# Changing a nanobody's interface with sigma-24

The target is RNA polymerase subunit sigma-24 from Methylocystaceae, possibly a single domain of it: MGKPDDFAETLERLTPGLRRYARALLAGADNERADELAQTALQTTADEAHGETSALDPRVDLYIALTNAAQRLLRAAPAHRPSLRQPAIMHRLADLALEERETLLLVALEGFTYDEVARITRTDRPVVMMRLMRARSALTALDRRPTPDAGRRPGPHLRLVK

The starting binder is a 126-residue nanobody: QVQLQESGGGLVQAGGSLTLSCAVSGLDIRKYTIGWFRQAPGKEREFVAAILVRLGIIYYTDSVKGRFTISRDNAKNTVFLQMNSLKPEDTAVYYCAALTGSRWRLFFQPEKYDYWGQGTQVTVSS

Folding the sequences together gives this model.
Amino acid sequence: MGKPDDFAETLERLTPGLRRYARALLAGADNERADELAQTALQTTADEAHGETSALDPRVDLYIALTNAAQRLLRAAPAHRPSLRQPAIMHRLADLALEERETLLLVALEGFTYDEVARITRTDRPVVMMRLMRARSALTALDRRPTPDAGRRPGPHLRLVK
Amino acid sequence: QVQLQESGGGLVQAGGSLTLSCAVSGLDIRKYTIGWFRQAPGKEREFVAAILVRLGIIYYTDSVKGRFTISRDNAKNTVFLQMNSLKPEDTAVYYCAALTGSRWRLFFQPEKYDYWGQGTQVTVSS
Repeated sequence: MGKPDDFAETLERLTPGLRRYARALLAGADNERADELAQTALQTTADEAHGETSALDPRVDLYIALTNAAQRLLRAAPAHRPSLRQPAIMHRLADLALEERETLLLVALEGFTYDEVARITRTDRPVVMMRLMRARSALTALDRRPTPDAGRRPGPHLRLVK
Repeated sequence: QVQLQESGGGLVQAGGSLTLSCAVSGLDIRKYTIGWFRQAPGKEREFVAAILVRLGIIYYTDSVKGRFTISRDNAKNTVFLQMNSLKPEDTAVYYCAALTGSRWRLFFQPEKYDYWGQGTQVTVSS
């Protein structure tokens, strides 16, 4: 009836964002694995909610579960590089260290506060701010990375111009 | 009215496979947890598997993990139990049952389920 569906309905409403985050963490290189991560996160969150004393914020709990599962997966089997057909942002995401990628995505894509990101990534707020700064700097450097050919003459076909 | 109707049972050799179906009418399975239970002769009804249908969240008893797979087809309002690598100790009457979604945490307790099917016999010969 009315109240009986609140848990399942809440997680269902959160699933599109969760899948978006999972796919971005894998830089678009393996959407099947990303969807499996999202389902794993749903299952873990339901298991932990079995005790009524579990966390009071299901969105944060869900993204904790996904972030932990992704860390375990990627440390065991690093993701493939995104295909050349993927947008440039996916290639840039793939170049970030995982912790910086998580932090950037949780803030910029998923809209979490710095305190929420600290909880999701199991750190404190200053570390979140540092990781975010590093992620943004790395993305800027990747956009501006010229070939250092100015003084070194490789071949006549020279590198691409910016 | 609410009816749950199991089908797909039968006789199978050890190591074989069967797929059970639980066709539900009179309620929307997306609002429920659907459970499979079994009862061997002389034993109490025991939990086998359950699915919180809306999210696809699934639980299995330890003795069937890796061998049994629960799934659903929302368009047919039906839940399935794929049983692989069957053993003689899987021989039982299999029942499906429905538990209101708000009580999903009680999925392993047969006495908490509101609606029950009539059961289908599964016999695994050695």

Numbering runs sequentially along each chain, without an antibody scheme. All structures and effects on binding are computed, not measured.

The site is largely helical. From the nanobody's CDR2 loop, R54 forms a salt bridge with target E12, L55 lies against target A8, L11 and E12, and I57 against target L42, Q43 and A46. Binder L55 and G56 hydrogen-bond to target Q39, and binder I58 to target Q43, all through their backbones, while binder Y59 bonds to target D47. From CDR3, S102 touches target P4, and W104, R105 and F107 gather around target H50.

## R54→Y

Predicted affinity falls when binder R54 becomes tyrosine. The arginine pairs with target E12, whereas the variant cannot be placed reliably. Lost charge or a poorly fitting ring could be responsible.

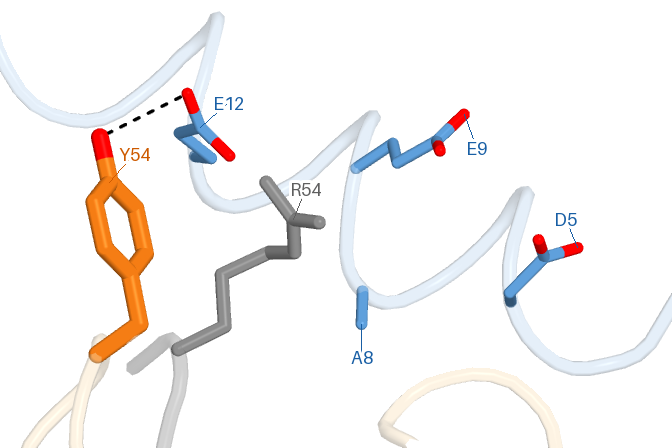
R54→Y near target A8, E9 and E12, with the old side chain gray, the new one orange and target residues blue. Each close-up shows one of several predicted models, with close polar atoms joined by dashes; the text follows the consensus of the predictions, so the two can differ.

## K31→L, I58→P and S102→N

This design is expected to be a much weaker binder, and its position on the target is uncertain. Binder K31 has no lasting contact to lose, and S102 rests on target P4. Proline lacks an amide hydrogen and restricts the backbone, so it may disrupt the bond from binder I58 to target Q43, though no change is tested alone.

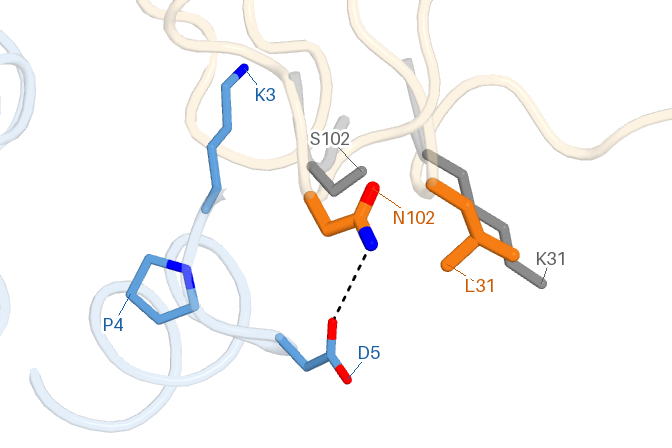
S102→N and K31→L, shown with target K3, P4 and D5.

## I57→M, S102→T and F107→P

Computed binding goes down sharply, with no dependable model of the complex. All three binder positions touch the target beforehand: I57 at L42, Q43 and A46, S102 at P4, and F107 at H50. A longer methionine, a branched threonine or a proline in place of an aromatic ring could each spoil the fit.

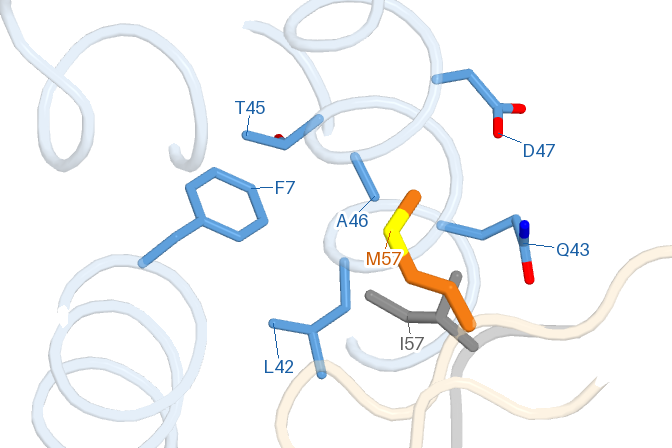
I57→M laid onto the earlier pose, near target L42, Q43 and A46.

## R54→F, G56→I and T100→D

The combination is predicted to be highly damaging, and no clear binding mode emerges. Binder position 54 again trades its salt-bridging arginine for a ring. Binder G56 bonds to target Q39 and may need a backbone shape that isoleucine adopts poorly, while T100 has no steady contact. Their effects cannot be separated.

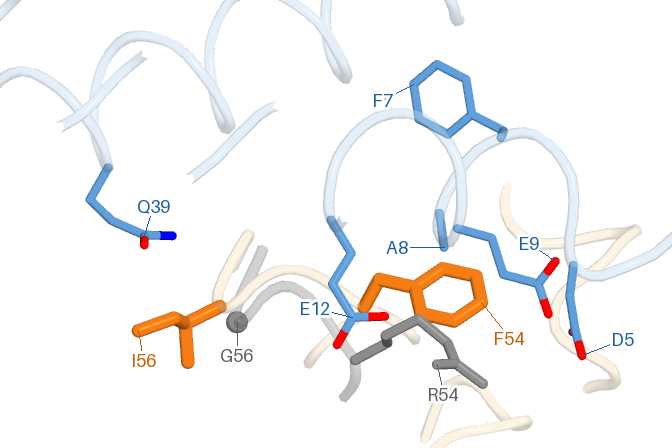
R54→F and G56→I laid onto the earlier pose, near target A8, E12 and Q39.

## L55→Y and G101→N

Predicted affinity falls steeply, leaving the pose unresolved. Binder L55 nestles against target A8, L11 and E12, where tyrosine may be too large. Binder G101 only grazes target P4, but replacing a glycine can reshape a loop, so either change may matter.

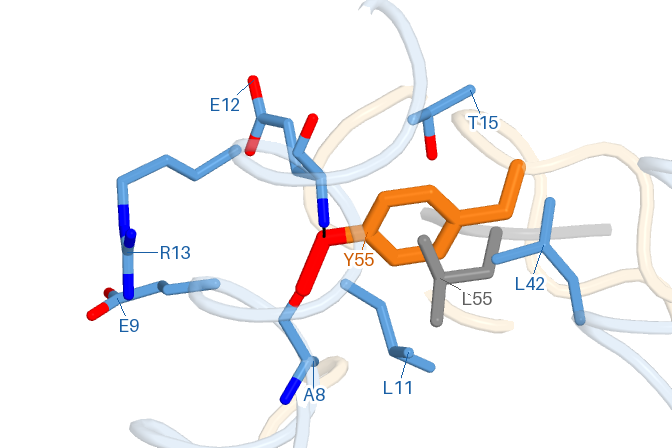
L55→Y near target A8, L11, E12 and L42.

## I57→V

Shortening binder I57 to valine is predicted to be advantageous. Valine keeps the contacts with target Q43 and A46 but loses L42 in this model, and binder R54 gains a salt bridge to target E9. The smaller branched side chain may let CDR2 settle more comfortably against the helix. This design becomes the running best.

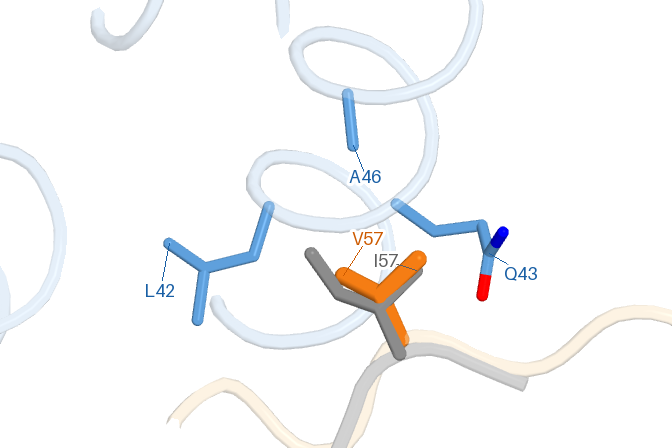
I57→V beside target L42, Q43 and A46.

## R54→S

Serine at binder position 54 is predicted to be neutral. Arginine lies along target A8, E9 and E12 and forms salt bridges with both glutamates, whereas serine merely rests on E12. The charge therefore seems dispensable, perhaps because exposed ion pairs gain little over contact with water. That points to the ring as tyrosine's earlier problem. The running best keeps R54.

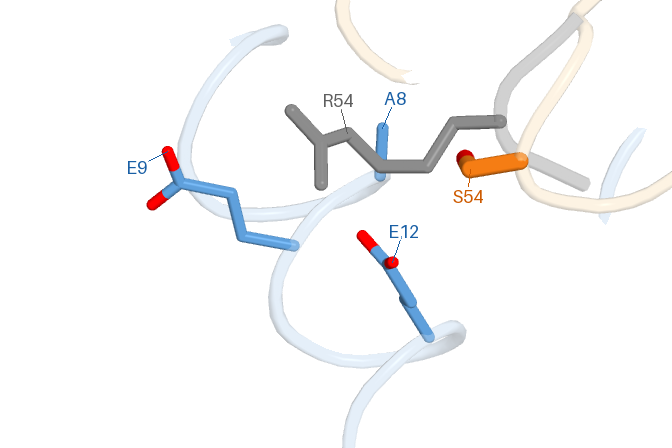
R54→S beside target A8, E9 and E12.

## R54→S and I58→T

Computed binding goes up with this pair. Binder S54 gives up the salt bridges and only brushes target A8 and E12, while binder T58 retains the backbone bond to target Q43. Since serine alone makes little predicted difference, threonine probably supplies the gain, at least alongside S54. The contacts do not show why. Both changes enter the running best.

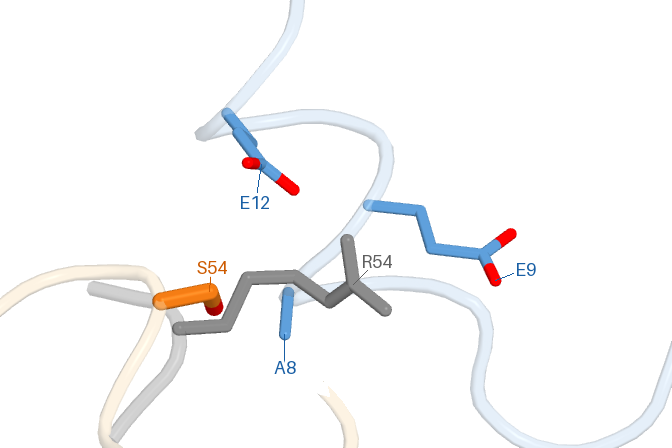
R54→S beside target A8, E9 and E12.

## L52→R, G56→T and Y59→M

These changes are predicted to be strongly deleterious, and no trustworthy pose results. In the running best, binder L52 sits on target A8, G56 bonds to target Q39 and Y59 to target D47. Arginine brings charge to a nonpolar contact, threonine constrains the backbone and methionine lacks the hydroxyl, so any could contribute.

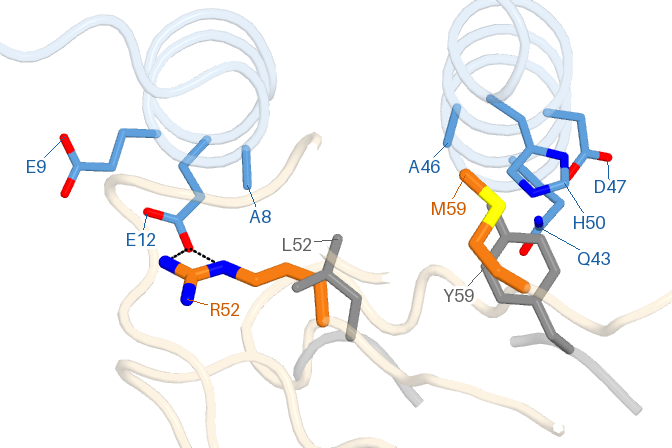
Y59→M and L52→R, shown with target A8, E12, D47 and H50.

## L55→Y, S102→R and F108→K

A far weaker binder is expected, and the model cannot place it with confidence. Tyrosine again replaces the binder leucine that covers target A8, L11 and E12, strengthening the suspicion of crowding without proving it. The other changes put long, charged side chains at binder S102, now against target D5, and F108, which skims target H50.

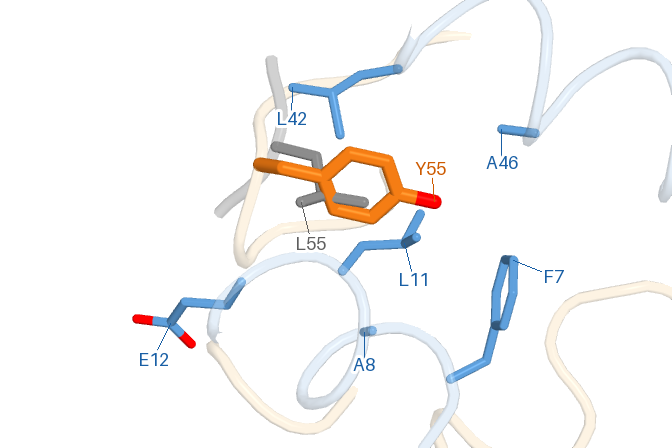
L55→Y near target F7, A8, L11 and E12.

## R30→S, T100→S and G101→S

Predicted affinity rises with these serines. Binder positions 30 and 100 have no steady target contact before or after, and S101 gains only a light touch on target A8. The contacts explain little, although a shift in loop shape is possible. All three changes join the running best, with none individually credited.

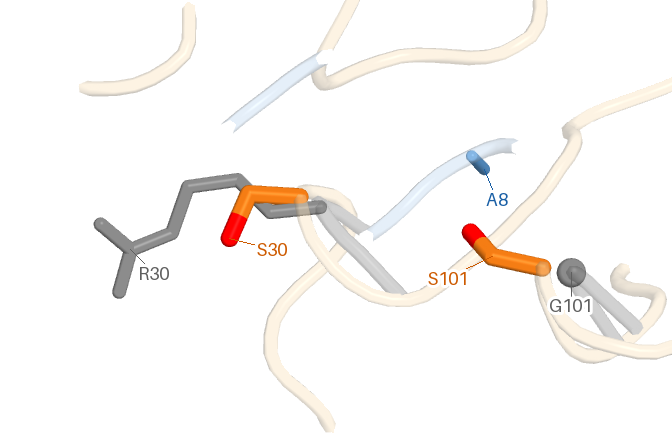
G101→S and R30→S, shown with target A8.

## Y59→I

Computed binding goes down when isoleucine replaces binder Y59. Tyrosine hydrogen-bonds to target D47, while isoleucine has no donor in its side chain and makes no lasting contact. A new bond from binder S54 to target E12 apparently fails to compensate, so the running best keeps tyrosine.

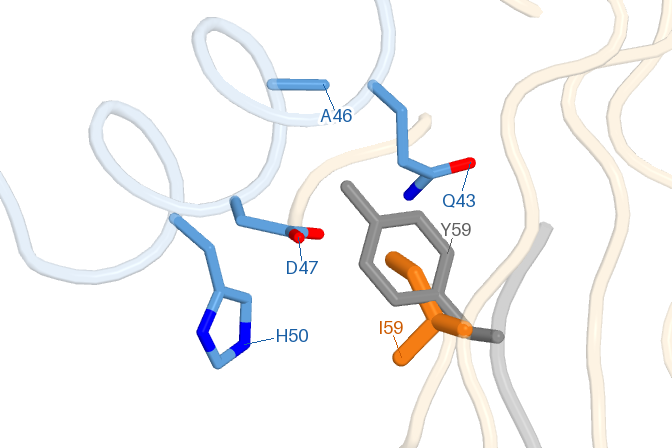
Y59→I near target Q43, A46, D47 and H50.

## L52→G

Removing the side chain of binder L52 is predicted to be severely damaging, and the pose becomes uncertain. Leucine offers a nonpolar surface to the methyl group of target A8. Glycine probably leaves a gap and may loosen CDR2 as well. A modest-looking contact can thus belong to an important residue.

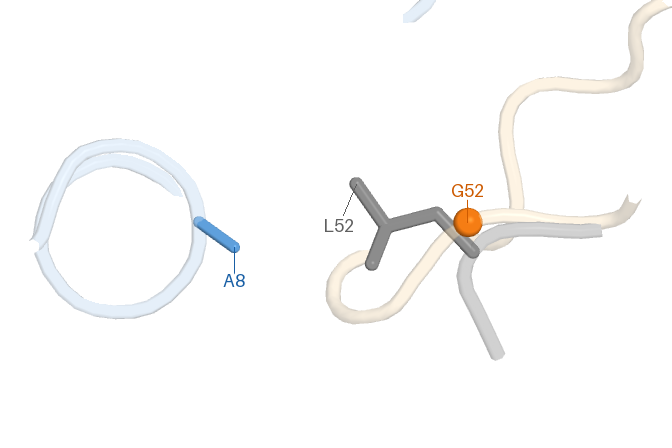
L52→G laid onto the earlier pose, beside target A8.

## L55→R, V57→H and F108→S

Predicted affinity drops greatly, with no convincing arrangement of the complex. Binder L55 covers target L11, and binder V57 here reaches target L42 as well as Q43 and A46. Larger, polar replacements plausibly suit neither place. Binder F108, at the edge of target H50, also loses its ring, so the cause remains open.

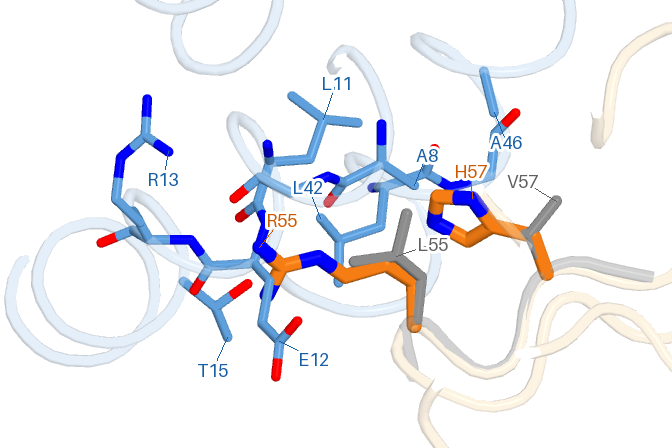
L55→R and V57→H laid onto the earlier pose, near target L11, E12, L42 and A46.

## V57→E, T58→S and S102→R

This set is predicted to be very deleterious and yields no reliable pose. Glutamate would put charge beside target L42 and A46. Binder T58 bonds to target Q43 through its backbone, and binder S102 now shares a backbone-to-backbone bond with target D5. Serine and arginine could preserve those bonds in principle, but might shift their loops. No single change can be blamed.

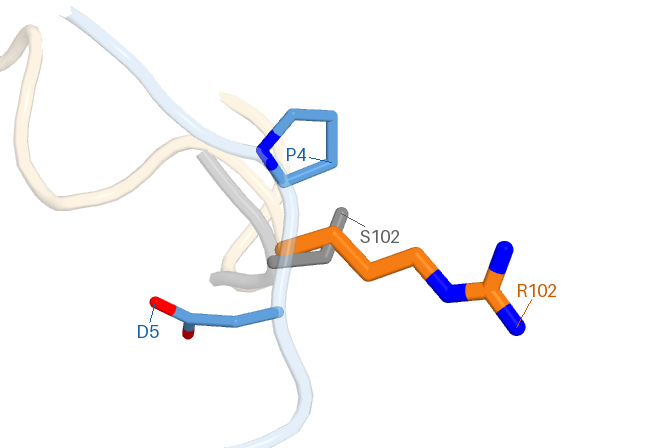
S102→R laid onto the earlier pose, beside target P4 and D5.

## S54→T

Threonine at binder position 54 is predicted to be tolerated, with essentially no effect. It rests more fully on target E12 than serine does, consistent with a position that accepts small polar residues. The running best keeps serine.

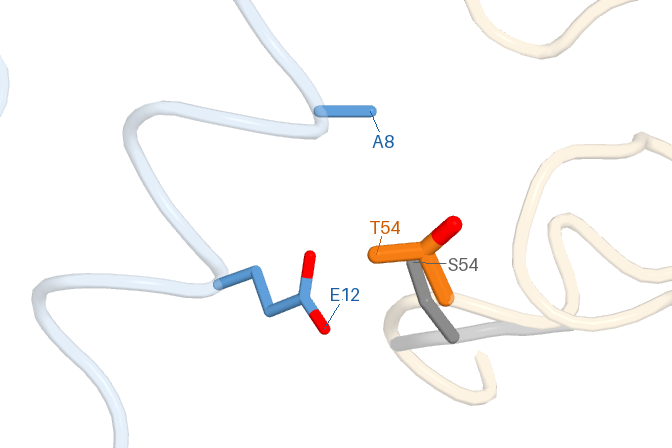
S54→T beside target A8 and E12.

## The resulting design

The best design overall carries R30→S, R54→S, I57→V, I58→T, T100→S and G101→S: QVQLQESGGGLVQAGGSLTLSCAVSGLDISKYTIGWFRQAPGKEREFVAAILVSLGVTYYTDSVKGRFTISRDNAKNTVFLQMNSLKPEDTAVYYCAALSSSRWRLFFQPEKYDYWGQGTQVTVSS

It is expected to be a much stronger binder than the start, and its interface is modelled with confidence.

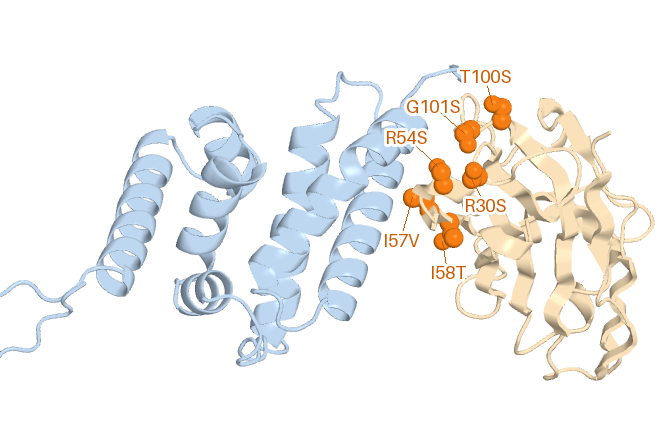
The whole final complex, with the target pale blue, the binder pale orange and side chains that differ from the start as orange spheres.

## What this target wants

The predictions favor aliphatic side chains in CDR2: L52 on target A8, L55 against target A8, L11 and E12, and the compact V57 against target L42, Q43 and A46. Backbone bonds run from binder L55 and G56 to target Q39, and from binder T58 to target Q43. Binder Y59 supplies a hydrogen-bond donor for target D47. Binder position 54 accepts serine or threonine and appears not to need a charge.

In CDR3, the modelled interface has S102 bonding to the backbone of target D5, W104 covering target F7, A46 and H50, and F107 resting on target H50. Binder R105 forms a salt bridge with target D5 and hydrogen bonds with target A49 and H50. None of these is changed alone, so their side-chain preferences remain inferences. Serines at binder positions 30, 100 and 101 are favored as a group.

The clearest changes to avoid, by prediction, are L52→G, Y59→I and tyrosine at binder position 54. Combined changes also counsel caution over bulky or charged residues at binder positions 55, 57 and 102, replacing G56, and proline at 58 or 107.